# Side-chain replacements in a minibinder against fungal ubiquitin-related modifier 1

Target, ubiquitin-related modifier 1: MSTISLKIEFGGGLELLFANQRSYSLSIPAIVPTNNRTTPTPPPTPDQPQEPVETKPADVTYLIHHMRDHLLKEREELFIEDDTVRPGILVLINDVDWELEGEGEYVLKDGDEVVFISTLHGG

Starting minibinder, 75 residues: MSAKERAELVLKYIKEDEHLARMYEKLMEKLGGISEEELLKIFEEELKKVPEEELPKMLVLMVMLMARYVKENVQ

Co-folded model of the target and the binder:
């Protein structure tokens, strides 16, 4: 199974949700389920046979789900909303705002740097 | 605070953050020849269209605006 290596960084205090670690070296599969599942599929049962799983190249939406499922320590609602980052979190891909790269549909490449910056300062 | 002053504050914040400053430099390279003064005027015009907002919300709007401007001018 092919993997890609990513550098994840946090700013604006967002690292507080991720064990106060400002930088992560992360390895994820290069090909992932289209439903963005980041955990193993449950074994099939007689009542629920294993469904065929469509796949896609790993994109930023998958990364966000991976971070929620495996790195996030608390307060999920401060990171993710409606299957994407919460409004007020800036996402930079290789120093470019992700809107220029296709946002959640950007296909990640080995060595990419993805930065998440919270602009919401808790009042 | 005037829209001009708010635009200047946002740009200052962008330049003071390591990651946003690198993004800003790449944006300016892509736009080739747009001055910082002209960019601030674009920020000002957009900030006039909205109620006075907190700095974080203005920052998100201006980063989004910069991205859109590059899309429109880079094809």
């Amino acid at each position: 199974m092919s993997t890609i290596s990513l550098k994840i960084e946090f700013g604006g205090g967002l690292e507080l949700l991720f064990a106060n670690q400002r930088s992560y070296s992360l390895s994820i599969p290069a090909i992932v389920p289209t439903n963005n599942r980041t955990t193993p599929t449950p074994p099939p049962t007689p009542d629920q046979p294993q469904e065929p799983v469509e796949t896609k190249p790993a994109d930023v939406t998958y990364l966000i789900h991976h971070m929620r499922d495996h790195l996030l320590k608390e307060r999920e609602e401060l990171f993710i909303e409606d299957d994407t980052v919460r409004p007020g979190i800036l996402v930079l891909i290789n120093d470019v705002d992700w809107e220029l790269e296709g946002e959640g549909e950007y296909v990640l490449k080995d060595g990419d740097e993805v930065v998440f910056i919270s602009t919401l300062h808790g009042g | 605070m005037s829209a001009k002053e708010r635009a200047e504050l946002v740009l200052k914040y962008i330049k003071e953050d390591e990651h946003l400053a690198r993004m800003y430099e790449k944006l300016m390279e892509k736009l080739g020849g747009i001055s910082e003064e002209e960019l601030l005027k674009i920020f000002e015009e957009e900030l006039k269209k909205v109620p006075e907002e907190e700095l974080p919300k203005m920052l998100v709007l201006m980063v989004m605006l910069m991205a859109r401007y590059v899309k429109e001018n880079v094809q």

The site on the target combined hydrophobic strand residues (Leu90, Leu92, Val115, Ile117) with acidic side chains (Glu9, Asp95, Asp97, Glu99, Glu113), helical Leu100 and loop residue Thr119. Binder helix 2 faced the region around target Glu9, Leu92 and Asp95, while helix 4 ran from target Thr119 to Leu100. The effects on binding described here are plausible, but they and the structures were computed, not measured. Throughout, replaced residues belong to the binder and their contact partners to the target.

## 1. Positions 23 and 67

Phenylalanine in place of Met23, with arginine in place of Ala67, reduced predicted binding relative to the starting design. Met23 had rested against target Leu92 and Asp95, and Ala67 against Asp97 and Leu100. The mutant could not be placed reliably, so crowding by the larger side chains remained a conjecture.

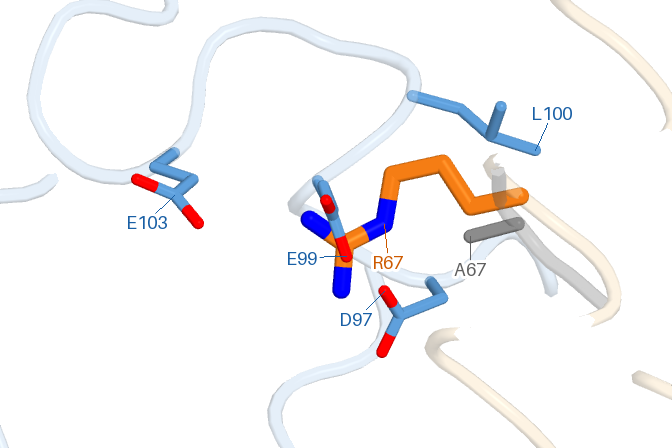
Arginine in place of Ala67, overlaid on the earlier pose near target Asp97 and Leu100, with the old side chain gray, the new one orange and target residues blue. In every panel, a dashed line is a polar contact in that particular model; the description keeps to bonds found in a majority of the models.

## 2. Positions 68 and 71

With proline in place of Arg68 and valine in place of Lys71, the modelled interface deteriorated sharply. Arg68 had formed a salt bridge with target Glu99, while Lys71 had hydrogen-bonded to that residue's backbone and touched Leu100. No dependable pose emerged, perhaps because favorable charges were removed and proline distorted helix 4.

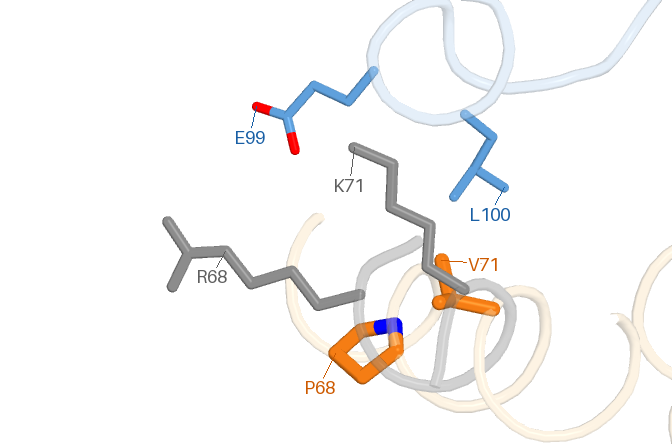
Proline in place of Arg68 and valine in place of Lys71, beside target Glu99 and Leu100.

## 3. Positions 19, 56 and 70

Asparagine in place of His19, leucine in place of Pro56 and phenylalanine in place of Val70 were together predicted to be severely damaging. His19 had hydrogen-bonded to target Glu9, Pro56 had met Thr119, and Val70 had met Leu100. With the mutant's position uncertain, no single replacement could be blamed.

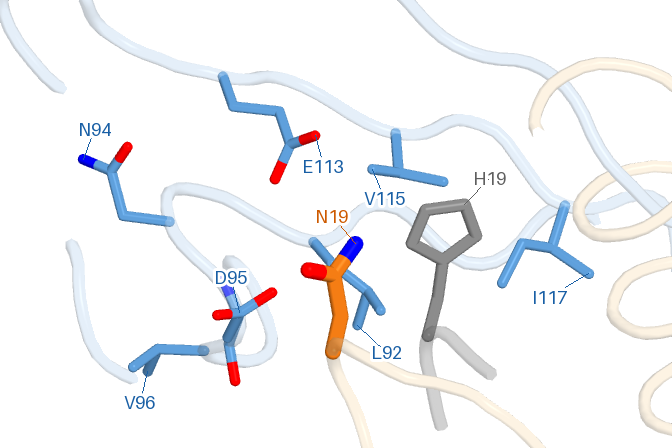
Asparagine in place of His19, superposed on the earlier pose near target Glu113, Val115 and Ile117.

## 4. Positions 22 and 64

Tryptophan in place of Arg22 and asparagine in place of Met64 made the modelled interaction much weaker. Arg22 had formed salt bridges with target Asp95 and Glu113, whereas Met64 had only grazed Glu99. Lost charge pairing was a plausible cause, although the new arrangement was unresolved.

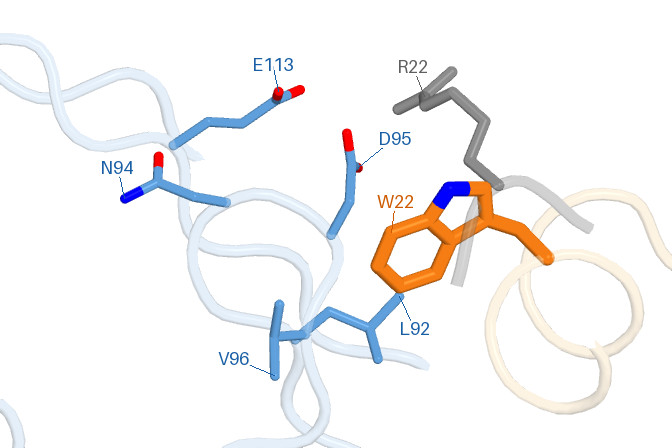
Tryptophan in place of binder Arg22, with target Asp95 and Glu113.

## 5. Positions 26, 64 and 70

This mutant carried serine in place of Lys26 and isoleucine in place of both Met64 and Val70. Predicted binding was greatly reduced. Lys26 had paired with target Asp95 and hydrogen-bonded to the Asn94 backbone, which short, neutral serine probably could not reproduce. Without a trustworthy pose, the replacements near target Glu99 and Leu100 also remained suspects.

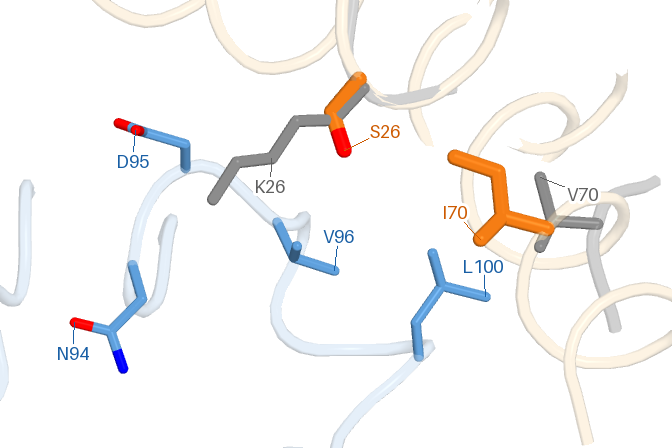
Serine in place of Lys26 and isoleucine in place of Val70, overlaid on the earlier pose with target Asn94, Asp95 and Leu100.

## 6. Positions 27 and 57

With histidine in place of Leu27 and alanine in place of Lys57, the modelled interface improved, and this mutant became the best design so far. Neither original residue had engaged the target consistently, nor did Ala57. His27, however, lay against target Val96, Asp97 and Leu100 and hydrogen-bonded to the Asp97 backbone, which a leucine side chain cannot do. This probably outweighed the contacts lost between binder Met23 and target Asp95, and binder Val63 and target Asp97.

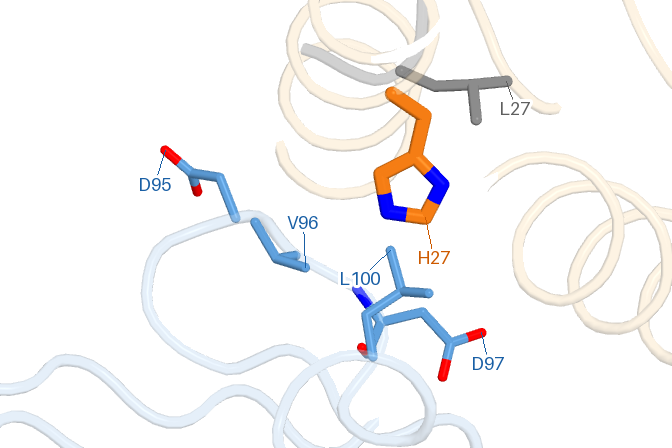
Histidine in place of Leu27, beside target Val96, Asp97 and Leu100.

## 7. Positions 19 and 59

Tyrosine in place of His19 and glutamine in place of Leu59 left the modelled interaction far weaker than in mutant 6. His19 had contacted target Glu9 and Val115, and Leu59 had touched Thr119. The larger ring may have fitted poorly against the strands, but there was no reliable geometry to confirm this.

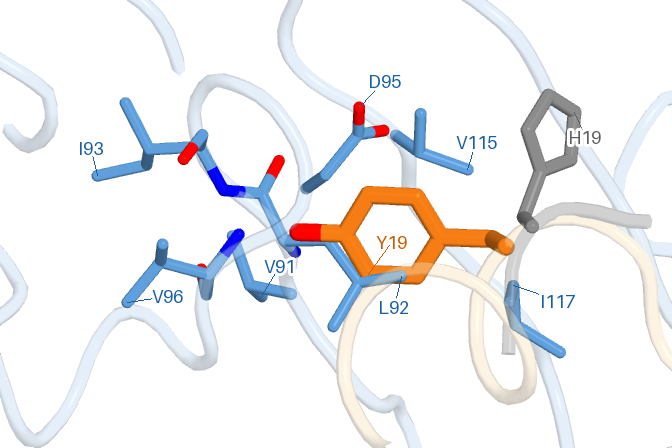
Tyrosine in place of His19, set on the earlier pose near target Leu92, Val115 and Ile117.

## 8. Positions 22 and 70

Combining asparagine in place of Arg22 with glutamate in place of Val70 was predicted to be highly damaging. The mutant, which lacked a well-defined pose, gave up the charge paired with target Asp95 and Glu113 and put a carboxylate where valine had met Leu100. Both changes plausibly disfavored an already acidic surface.

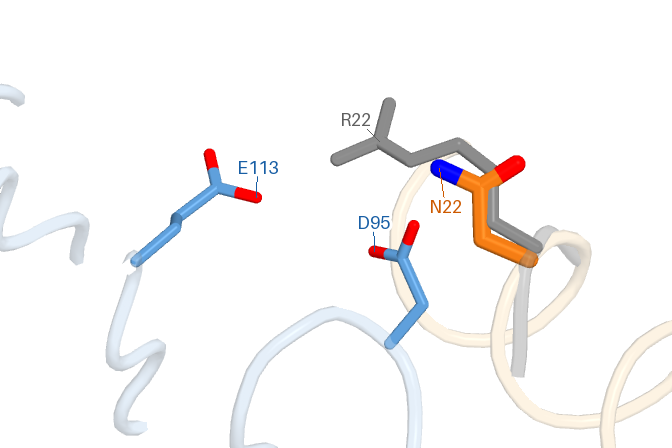
Asparagine in place of binder Arg22, overlaid on the earlier pose with target Asp95 and Glu113.

## 9. Positions 19 and 20

Serine in place of His19 and tryptophan in place of Leu20 strongly reduced predicted binding. His19 had reached target Glu9 and Val115, while Leu20 had leaned on Ile117. Serine may have been too short or tryptophan too bulky, but the placement was too uncertain to tell.

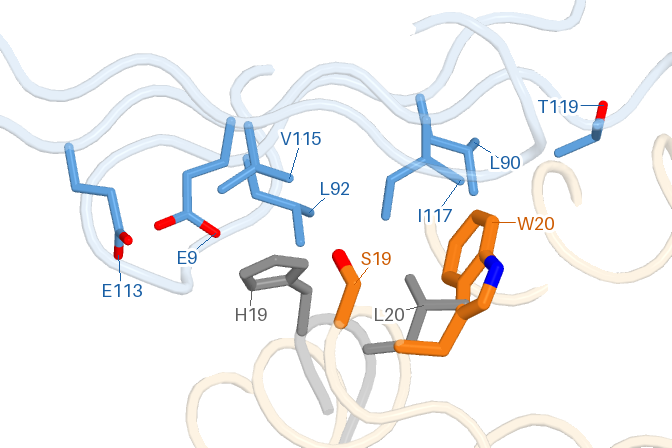
Serine in place of His19 and tryptophan in place of Leu20, superposed on the earlier pose near target Glu9, Val115 and Ile117.

## 10. Positions 19, 23 and 70

Arginine in place of His19, alanine in place of Met23 and isoleucine in place of Val70 were predicted to be advantageous, and all were carried forward. Arg19 made a salt bridge with target Glu9 where histidine had made a hydrogen bond, and reached Ile117 as well as Val115. Ala23 retained the contact with Leu92, and Ile70 that with Leu100.

Elsewhere, binder Ala57 took over from Pro56 at target Thr119, and binder Met64 reached Leu90. Binder Arg22 lost its bridge to Glu113, and His27 its contact with Leu100. Arg19 offered a reasonable explanation for the gain, but was not tested alone.

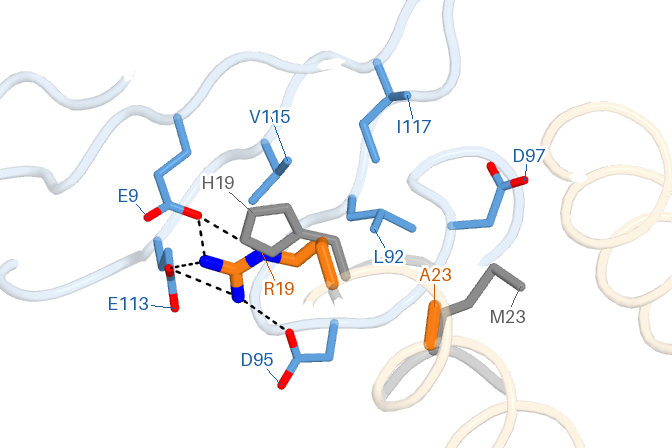
Arginine in place of His19 and alanine in place of Met23, with target Glu9, Leu92, Val115 and Ile117.

## 11. Positions 27 and 54

With leucine in place of His27 and aspartate in place of Glu54, the modelled interface deteriorated markedly against mutant 10. His27 had touched target Val96 and hydrogen-bonded to the Asp97 backbone, whereas Glu54 had merely brushed His121. No convincing pose was found, but losing the histidine seemed the likelier cause.

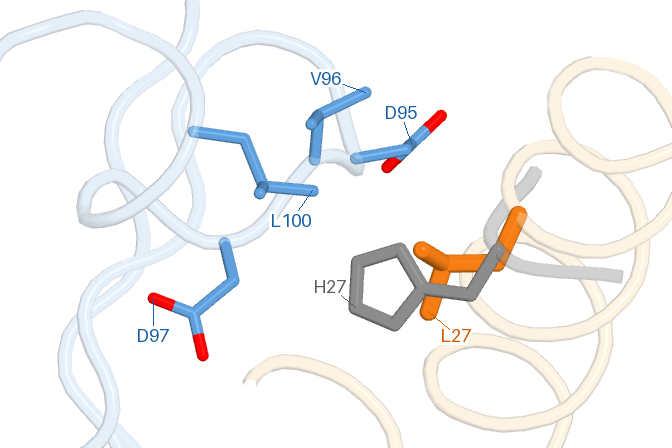
Leucine in place of His27, overlaid on the earlier pose beside target Val96 and Asp97.

## 12. Positions 19, 27 and 57

Tyrosine in place of Arg19, leucine in place of His27 and glutamine in place of Ala57 gave a much weaker modelled interaction. The new side chains could supply neither the salt bridge to target Glu9 nor the hydrogen bond from position 27 to Asp97. Because the mutant's orientation was unclear, so was the fate of the contact between position 57 and target Thr119.

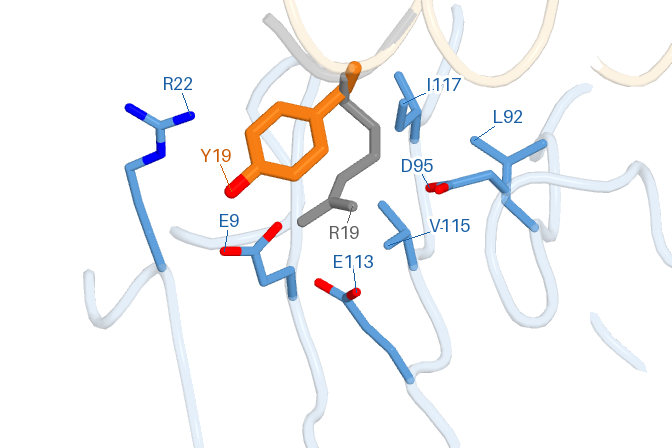
Tyrosine in place of Arg19, set on the earlier pose near target Glu9, Val115 and Ile117.

## 13. Positions 19, 22 and 60

For proline in place of Arg19, valine in place of Arg22 and leucine in place of Val60, predicted binding fell steeply. The arginines had paired with target Glu9 and Asp95, and Val60 had sat against Leu90 and Thr119. Lost charge, a disturbed helix 2 or crowding could each have contributed, and no secure pose distinguished them.

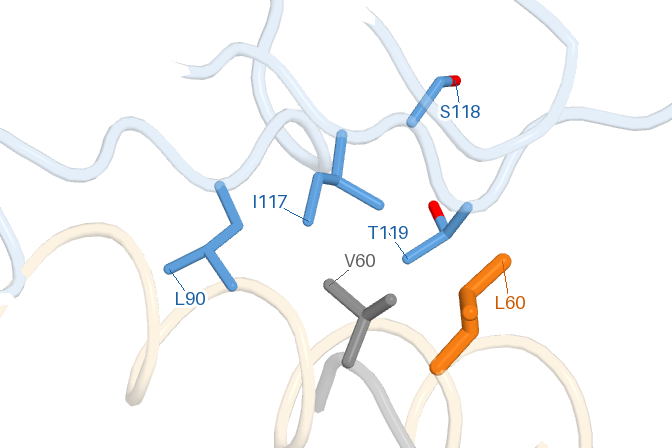
Leucine in place of Val60, superposed on the earlier pose with target Leu90 and Thr119.

## 14. Positions 22 and 70

Leucine in place of Arg22 and methionine in place of Ile70 were predicted to be very damaging. Leu22 still touched target Asp95 but could not form the salt bridge, while Met70 kept the contact with Leu100. Binder Ala57 also parted from target Thr119. The result suggested that packing at position 22 was no substitute for charge, although methionine may have contributed.

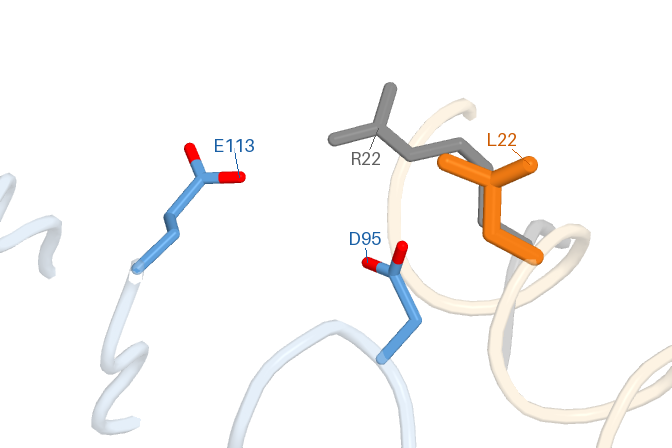
Leucine in place of binder Arg22, near target Asp95 and Glu113.

## 15. Positions 19, 26 and 64

Glutamate in place of Arg19, phenylalanine in place of Lys26 and tyrosine in place of Met64 caused the modelled interface to deteriorate severely. Arg19 had paired with target Glu9, Lys26 had hydrogen-bonded to the Asn94 backbone, and Met64 had rested on Leu90. Repulsion from Glu9 and added aromatic bulk were possible causes, though the complex could not be modelled with confidence.

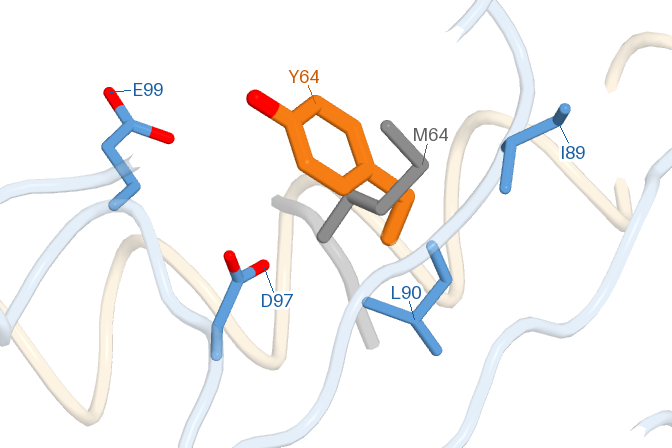
Tyrosine in place of Met64, overlaid on the earlier pose near target Ile89 and Leu90.

## 16. Positions 19 and 59

With leucine in place of Arg19 and proline in place of Leu59, the modelled interaction got stronger than in mutant 10, and both replacements were kept. Leu19 gave up the salt bridge but still lay against target Glu9, Val115 and Ile117, suggesting that nonpolar packing sufficed there. Position 59 had no persistent contact before or after.

Binder Arg22 regained its bridge to target Glu113, and Met64 extended to Gly88 and Ile89. Binder Lys26 lost its hydrogen bond to Asn94, and His27 its contact with Val96. The gain may have reflected this resettling, which could not be assigned to either replacement alone.

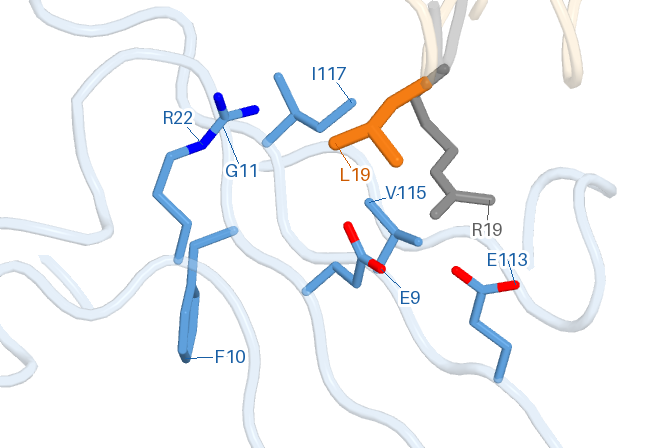
Leucine in place of Arg19, with target Glu9, Val115 and Ile117.

## The best design and the target's preferences

Mutant 16 was the best overall, with a confidently modelled interface and predicted binding far above that of the starting design. It differed from the start by Leu19, Ala23, His27, Ala57, Pro59 and Ile70.

Final sequence: MSAKERAELVLKYIKEDELLARAYEKHMEKLGGISEEELLKIFEEELKKVPEEELPAMPVLMVMLMARYIKENVQ

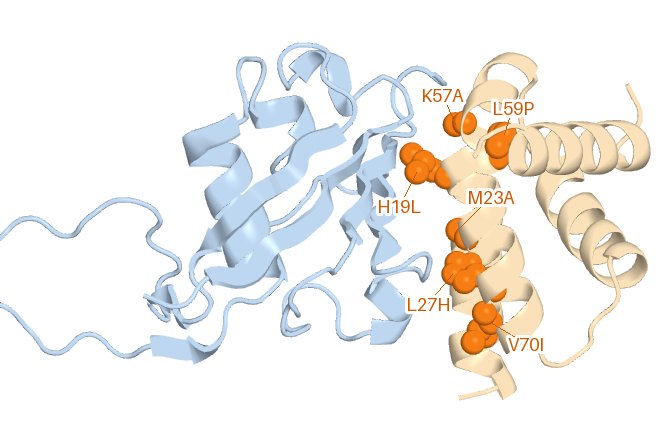
The whole final complex, with the target pale blue, the binder pale orange and side chains differing from the start as orange spheres.

Because every mutant combined replacements, preferences at single positions are inferences. On binder helix 2, the predictions favored arginine at 22 to pair with target Asp95 and Glu113, histidine at 27 to hydrogen-bond to the Asp97 backbone, and lysine at 26 alongside Asp95 and Val96. Toward the target's strands, they favored aliphatic residues: leucines at 19 and 20 over the patch formed by Val115 and Ile117, and alanine at 23 against Leu92. Arginine also served at 19.

On binder helix 4, they favored a nonpolar face, with Ala57, Val60, Leu61, Val63 and Met64 covering the area around target Leu90 and Thr119, and Ala67 and Ile70 meeting Leu100. Binder Lys71 supplied a positive partner for target Glu99.

The predictions argued against removing binder Arg22, Lys26 or His27, adding acidic residues at 19 or 70, and introducing phenylalanine, tyrosine or tryptophan at the interface positions tested. Proline was accommodated at 59, early in helix 4, but at 19 and 68 it appeared only in mutants with much weaker predicted binding.